Mutational Analysis of a Minibinder Against RecX

The target is the regulatory protein RecX from Micrococcaceae.

Target sequence: MSQEKTPEEHRQTARNIILRQLSAAPKSRHQLTQKLVEREIPEDVIEEVLDRFEEVELIDDASFAEMLVRSRHRSKGLARRALSMELKQRGIADHQAEAALEQVTDEDEWTTAHELVSKKLSRASIPSSSDPAERKQRDRMVRRLVGMLSRKGYPSGLAFSVVTDAMNAADLDHLDE

Starting binder sequence: MSKKEKLKKLFENAAKEFGLDEETVDLLYKIMKNRSKQIKNKKDEKKFYKIIKRIKKPLKKNL

Modelled complex:
């Protein structure tokens, strides 16, 4: 049987674990708690040490939430619904999640969704809205693009509006040529 | 002395006061260096300097 660690030895181990985690990437308090539990740090030590890290603001869930929302909206095009789920998975309190999500407005969601769809359309032959023979292909494309936006958390009404607008803009470009 | 070197020295002084080893000091330095790359407004700057000031003072022990 190994020697039993003192509370101070547990605190030193916990501090080192937390610092290593934070040096690699931003972390929420919940993520750090999960890691310390995995490493068998006693619960009272976990809470004591994390409270001190919050006191000196080395842990800051509000800042973590802001960074996650900004990063995931930019890099993955996630809408607020999907961003909210990621924040909840990381243990962010509702009020901090709501504050962080304010960075993404309705206009931002529309713009990002439109960019995602337009990129997909730039590589596609778009079935004509004026040709009845192509109607089934166009409907299938609409459903596919709406599905892509749904998986990124966009509301269905917004997704349909974006897809319709982007496809209609492509029709007008063809008529003007 | 560069701002980087001043920051590291502040961390080393605080770490010695609390008995932290060189690996711990290096980790603190990396954390603060990464956060300075993400400072985008005056509120973020104030948070950064608050952390530095508190690290220059003894951390509360066993409180």
């Amino acid at each position: 049987m190994s020697q039993e660690k003192t509370p101070e030895e547990h605190r030193q181990t916990a501090r080192n674990i937390i610092l290593r985690q934070l040096s690699a990437a931003p972390k929420s308090r919940h993520q750090l708690t999960q890691k310390l539990v995995e490493r068998e740090i006693p619960e009272d030590v976990i809470e004591e040490v994390l409270d001190r890290f919050e006191e000196v603001e080395l842990i800051d869930d509000a800042s973590f939430a802001e960074m996650l929302v900004r990063s995931r909206h930019r890099s993955k095009g996630l809408a607020r619904r999907a961003l909210s789920m990621e924040l909840k998975q990381r243990g962010i309190a509702d009020h901090q999640a709501e504050a962080a999500l304010e960075q993404v407005t309705d206009e931002d969601e529309w713009t990002t969704a439109h960019e995602l769809v337009s990129k997909k359309l730039s590589r596609a032959s778009i079935p004509s809205s004026s040709d009845p023979a192509e109607r089934k292909q166009r409907d299938r494309m609409v459903r596919r693009l709406v599905g892509m936006l749904s998986r990124k958390g966009y509301p269905s009404g917004l997704a349909f509006s974006v897809v319709t607008d982007a496809m209609n803009a492509a029709d007008l470009d063809h008529l003007d040529e | 002395m560069s701002k980087k070197e001043k920051l590291k020295k502040l961390f080393e002084n605080a770490a010695k006061e609390f008995g932290l080893d060189e690996e711990t000091v290096d980790l603190l330095y990396k954390i603060m260096k990464n956060r300075s790359k993400q400072i985008k407004n005056k509120k973020d700057e104030k948070k950064f300097y608050k952390i530095i000031k508190r690290i220059k003072k003894p951390l509360k022990k066993n409180l």

All structures and binding outcomes described here are computed predictions, not measurements.

Following K4E/Q38R, the binder–target complex shows greatly improved predicted binding. Neither binder position, 4 in helix 1 or 38 in helix 2, touches the target consistently before or after mutation, so direct contacts do not explain the gain. This variant becomes the current lead.

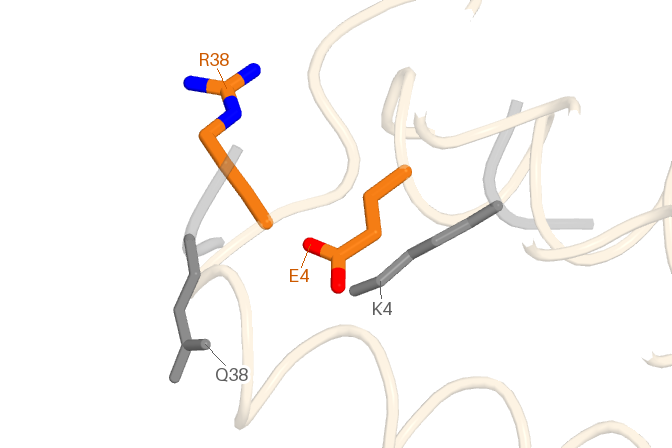
K4E/Q38R, with old side chains in gray and new ones in orange; target residues, blue in the close-ups, are too distant to appear here. Only one of the repeated predictions is pictured each time, with dashes for its possible hydrogen bonds; a bond that most other predictions lack is treated as absent in the text.

The modelled outcome of R54F/L59Y, both in helix 3, is a large loss. Phe54 lies against target Arg52, Glu55 and Val56 but gives up the arginine's salt bridge to Glu55. Tyr59 meets target Arg11, Glu48 and Arg52, where leucine met Asp51 and Arg52. The rings may fit poorly here, and the pair is discarded.

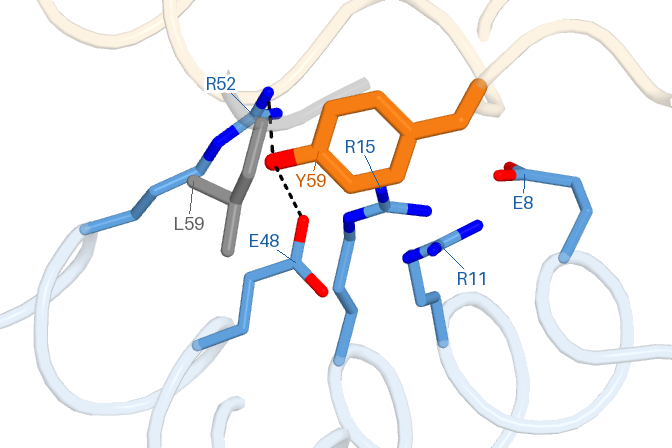
L59Y near target Arg11, Glu48 and Arg52.

With I31V/R35F in helix 2, predicted binding drops steeply. Val31 retains contact with target Leu19, Leu22 and Ser23, but Phe35 cannot reproduce the arginine's hydrogen bonds to the target backbone at Glu57 and Leu58, and the binder shifts. Either those lost bonds or valine's smaller surface could be responsible. The current lead stands.

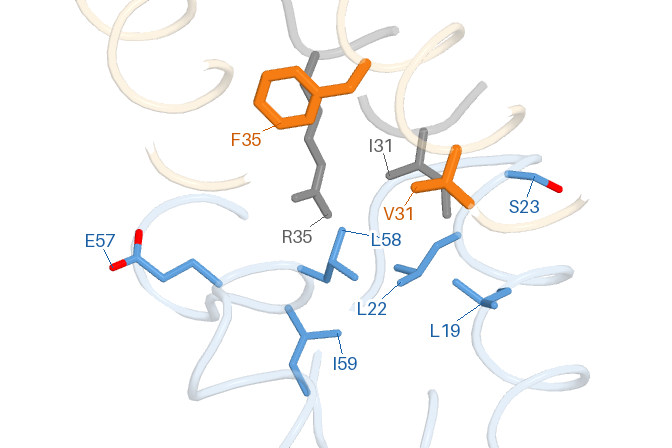
I31V/R35F with target Leu19, Leu22, Ser23, Glu57 and Leu58.

For I31L/L59Q, the computed direction of binding is sharply downward. Binder Ile31 had rested against target Leu19, Leu22 and Ser23, and binder Leu59 against Asp51 and Arg52. The variant cannot be placed reliably on the target, leaving no new contacts to interpret, and is dropped.

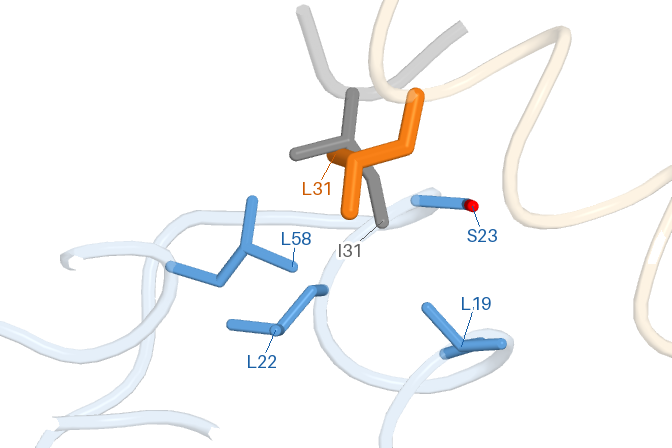
I31L with target Leu19, Leu22, Ser23 and Leu58.

After P58E/L59Q, the expected affinity is about the same. Helix 3 loses the backbone hydrogen bond from Pro58 to target Arg52 and the contacts of Leu59. The binder repositions, bringing helix 1 against target Val56, Glu57 and Leu58, which may compensate. Neither mutation is kept.

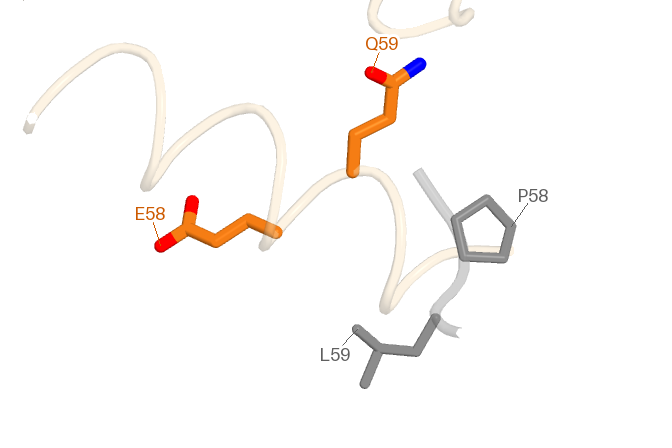
P58E/L59Q, with no target residue near enough to draw.

Following K30Q/R54K, the complex shows severely impaired binding in the model. In the current lead, Lys30 of helix 2 touches target Ser23, and Arg54 pairs with target Glu55 while lying near the like-charged Arg52. The variant's placement is too uncertain to reveal a cause, and it is set aside.

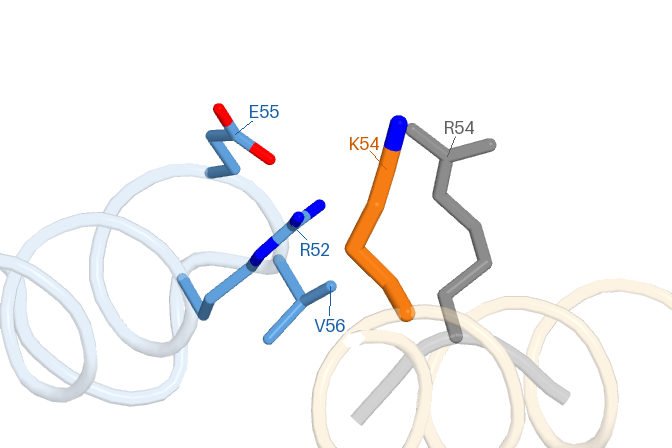
R54K with target Arg52, Glu55 and Val56.

The predicted outcome of K50R/P58A is an improvement. In helix 3, Arg50 forms a salt bridge with target Glu57 where lysine had no stable partner, while Ala58 loses the backbone bond to target Arg52 and only grazes Val56. Binder Arg38 also reaches target Met67 and binder Lys47 pairs with Asp60, although Arg35 loses its bonds to the target backbone. Better charge pairing plausibly helps, and both mutations enter the current lead.

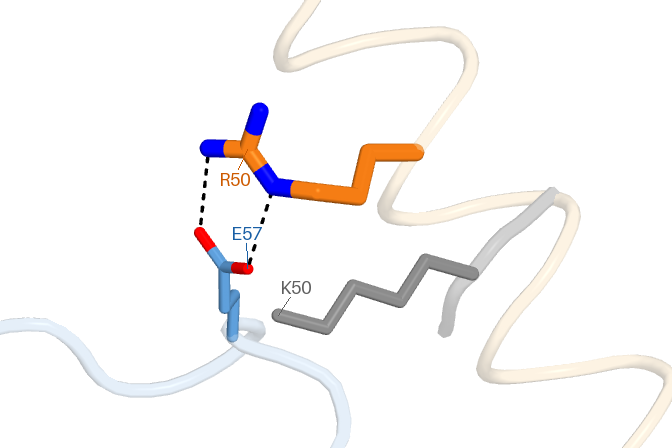
K50R beside target Glu57.

With L27I/R35F, modelled binding falls sharply. In helix 2, Ile27 keeps leucine's contact with target Leu19 but not Arg20, and binder Lys30 leaves target Ser23. Phe35 loses even the arginine's light contact with target Glu57 and Leu58. R35F has now accompanied two large losses, though never alone, and the variant is rejected.

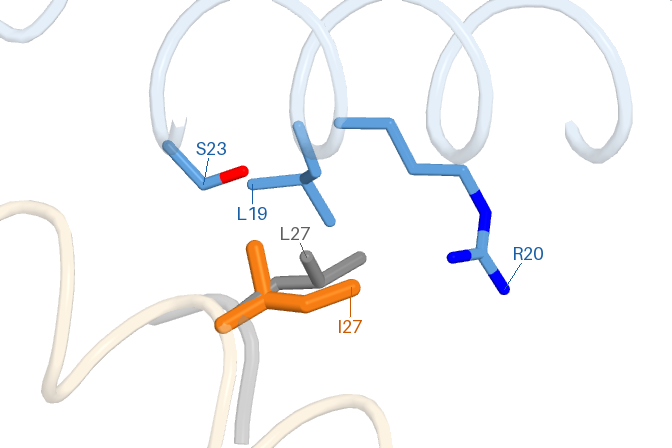
L27I with target Leu19, Arg20 and Ser23.

For E23Q/I55Q, predicted binding moves strongly downward. Neutral Gln23 in helix 2 cannot maintain the glutamate's salt bridge to target Arg20. Polar Gln55 in helix 3 still meets target Leu58 but loses Val56, a nonpolar pair that isoleucine probably suits better. Either change could account for the loss, and neither is retained.

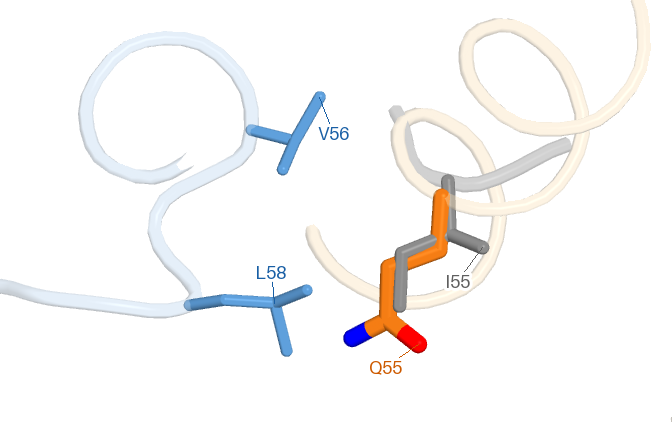
I55Q with target Val56 and Leu58.

After R50Q/I51M, the computed affinity is essentially unchanged. Gln50 gives up the salt bridge to target Glu57, and Met51 touches Glu57 but no longer Leu58. Binder Arg35 regains its hydrogen bonds to the backbone of both residues, suggesting that this patch can be held in alternative ways. The current lead remains.

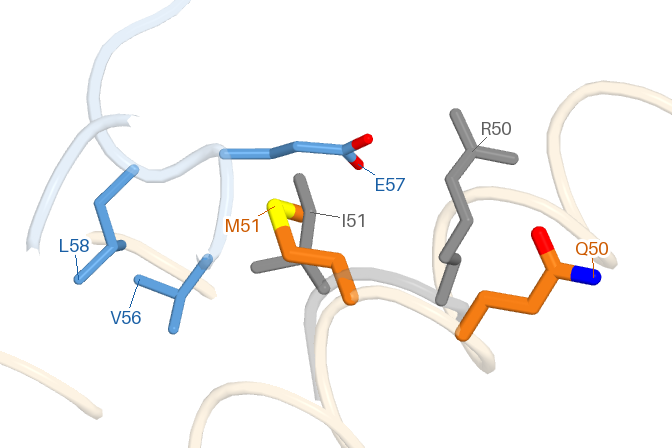
R50Q/I51M with target Val56, Glu57 and Leu58.

Following E23D/I31Y, the complex shows much weaker predicted binding. No dependable arrangement emerges, so any explanation is tentative. The shorter Asp23 may struggle to reach target Arg20, and Tyr31 may be too bulky for isoleucine's place against target Leu19, Leu22 and Ser23. The pair is discarded.

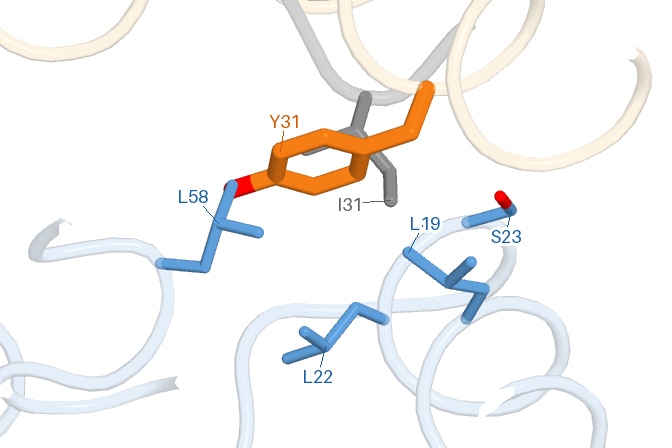
I31Y with target Leu19, Leu22, Ser23 and Leu58.

The modelled outcome of F18Y/R54K is better engagement of the target. Binder position 18 in helix 1 makes no lasting contact with either side chain. Lys54 reproduces the arginine's interactions with the target: a hydrogen bond to the Glu55 backbone, contact with Val56 and a salt bridge to Glu57. The contacts leave the gain unexplained, but lysine is evidently tolerated in this background, despite the earlier loss alongside K30Q. Both mutations are carried forward.

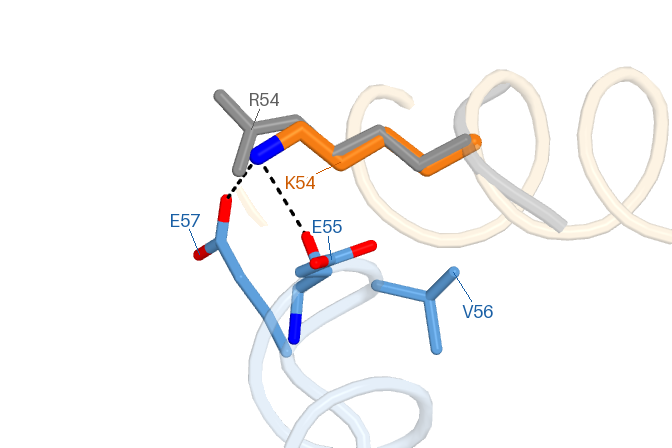
R54K with target Glu55, Val56 and Glu57.

With I31E/I51V, binding is predicted to drop. Glu31 keeps target Leu22 but loses Leu19 and Ser23, whereas Val51 preserves the contact with target Glu57. A carboxylate facing a largely nonpolar surface seems the likelier cause. The current lead is unchanged.

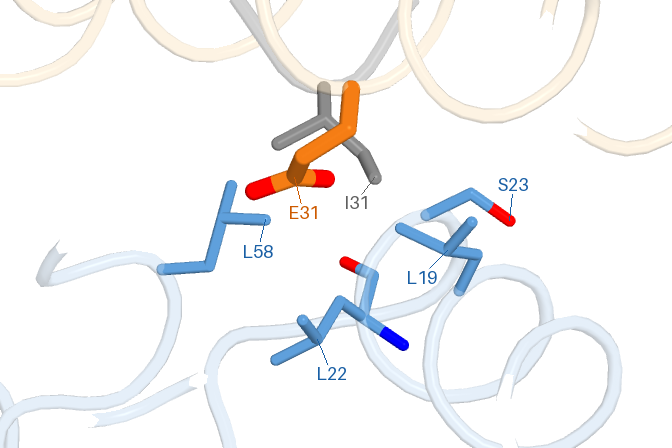
I31E with target Leu19, Leu22, Ser23 and Leu58.

For K47R/R50Y, computed binding moves in neither direction. Arg47 keeps the salt bridge to target Asp60 and adds one to Glu57, while Tyr50 surrenders its bridge and merely brushes Glu57. One helix 3 position appears to take over from the other. The variant is not adopted.

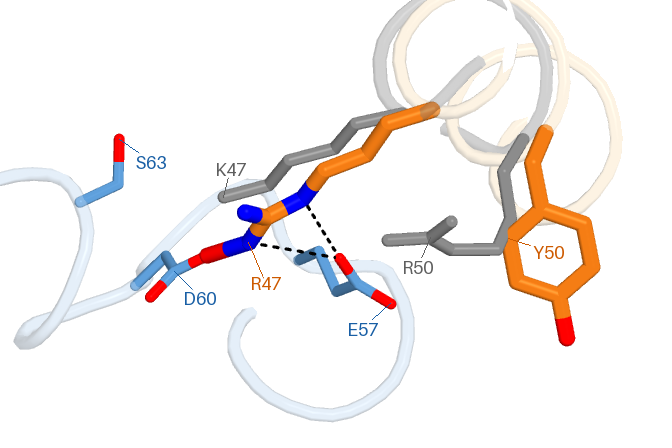
K47R/R50Y with target Glu57, Asp60 and Ser63.

After L27N/D44Q, the predicted affinity is higher. Asn27 stays against target Leu19 and exchanges contact with Arg20 for a hydrogen bond to Ser23, while position 44 in helix 3 still has no stable partner. Binder Thr24 gains contact with target Leu19, though binder Asn34 loses its bond to the Ser23 backbone. An amide may suit the serine as leucine and isoleucine cannot, but removing the charge of Asp44 could also contribute. This variant becomes the current lead.

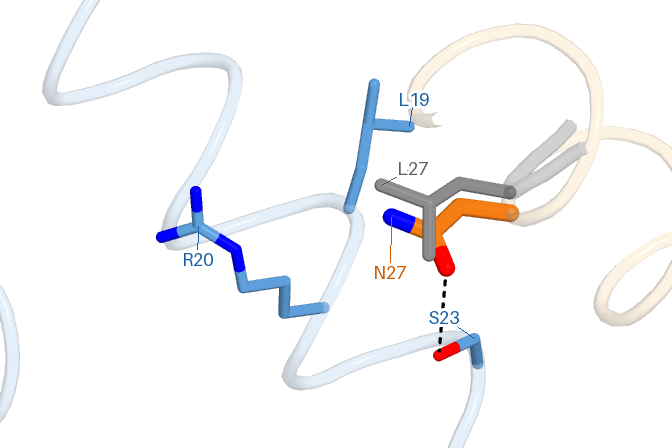
L27N with target Leu19, Arg20 and Ser23.

Following M32L/L63Y, the complex shows impaired binding in the model. Leu32 in helix 2 skims target Leu58 just as methionine did. At the binder's C terminus, Tyr63 loses leucine's contact with target Phe53, and the neighbouring Asn62 loses hydrogen bonds to target Gln12 and Arg15. Release of this tail is the probable cost, and the pair is dropped.

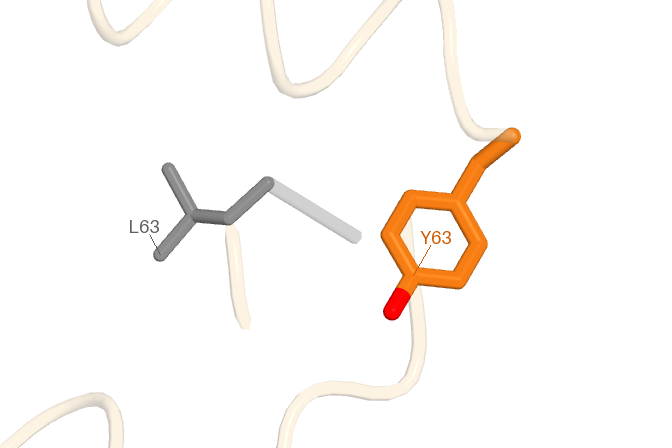
L63Y, with no target residue near enough to draw.

The predicted outcome of K54T/L63E is a large loss. Thr54 still touches target Val56 but cannot form lysine's salt bridge with Glu57, and charged Glu63 leaves target Phe53. Both mutations make the binder more negative, which may also be unfavorable near the target's acidic residues. Neither is kept.

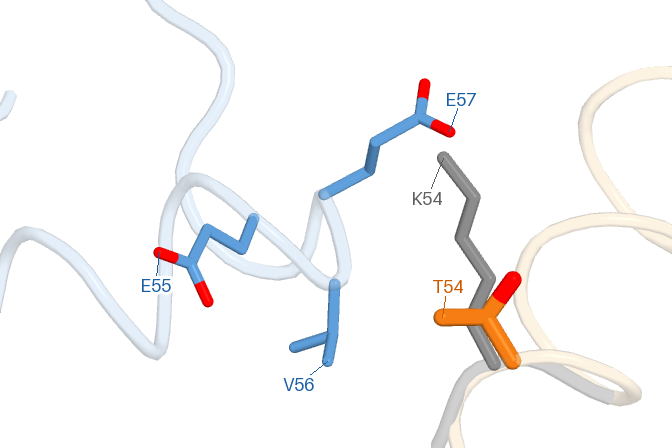
K54T with target Glu55, Val56 and Glu57.

The best design overall carries K4E/F18Y/L27N/Q38R/D44Q/K50R/R54K/P58A. It is predicted to bind far better than the starting design, through a confidently modelled interface.

Final binder sequence: MSKEEKLKKLFENAAKEYGLDEETVDNLYKIMKNRSKRIKNKKQEKKFYRIIKKIKKALKKNL

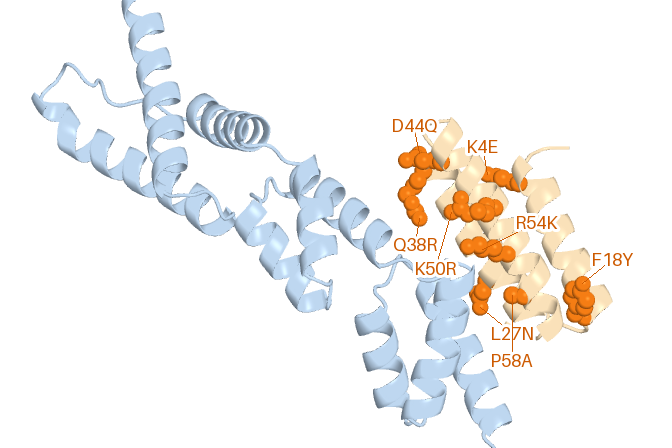
The final complex, with the target in pale blue, the binder in pale orange and the mutated side chains as orange spheres.

The predictions favor a binder that engages two target surfaces, although paired mutations leave individual contributions uncertain. Against the target helix bearing Leu19, Arg20, Leu22 and Ser23, binder helix 2 does best with glutamate at 23 for the salt bridge, a small hydrogen-bonding side chain such as asparagine at 27, and isoleucine at 31, where every replacement accompanied a loss. Binder Leu28 adds nonpolar contact, and Arg35 bonds to the target backbone at Glu57 and Leu58.

Against the target stretch from Glu55 to Asp60, the predictions favor positive side chains at binder positions 47, 50 and 54, with some freedom at 50, and nonpolar ones at 51 and 55. A terminal leucine at 63 covers target Phe53. The changes to avoid are aromatic rings at binder positions 35 and 54, loss of charge at 23 or 54, a shorter acid at 23, a polar residue at 55, tyrosine or glutamate at 63, and altered size, branching or charge at 31.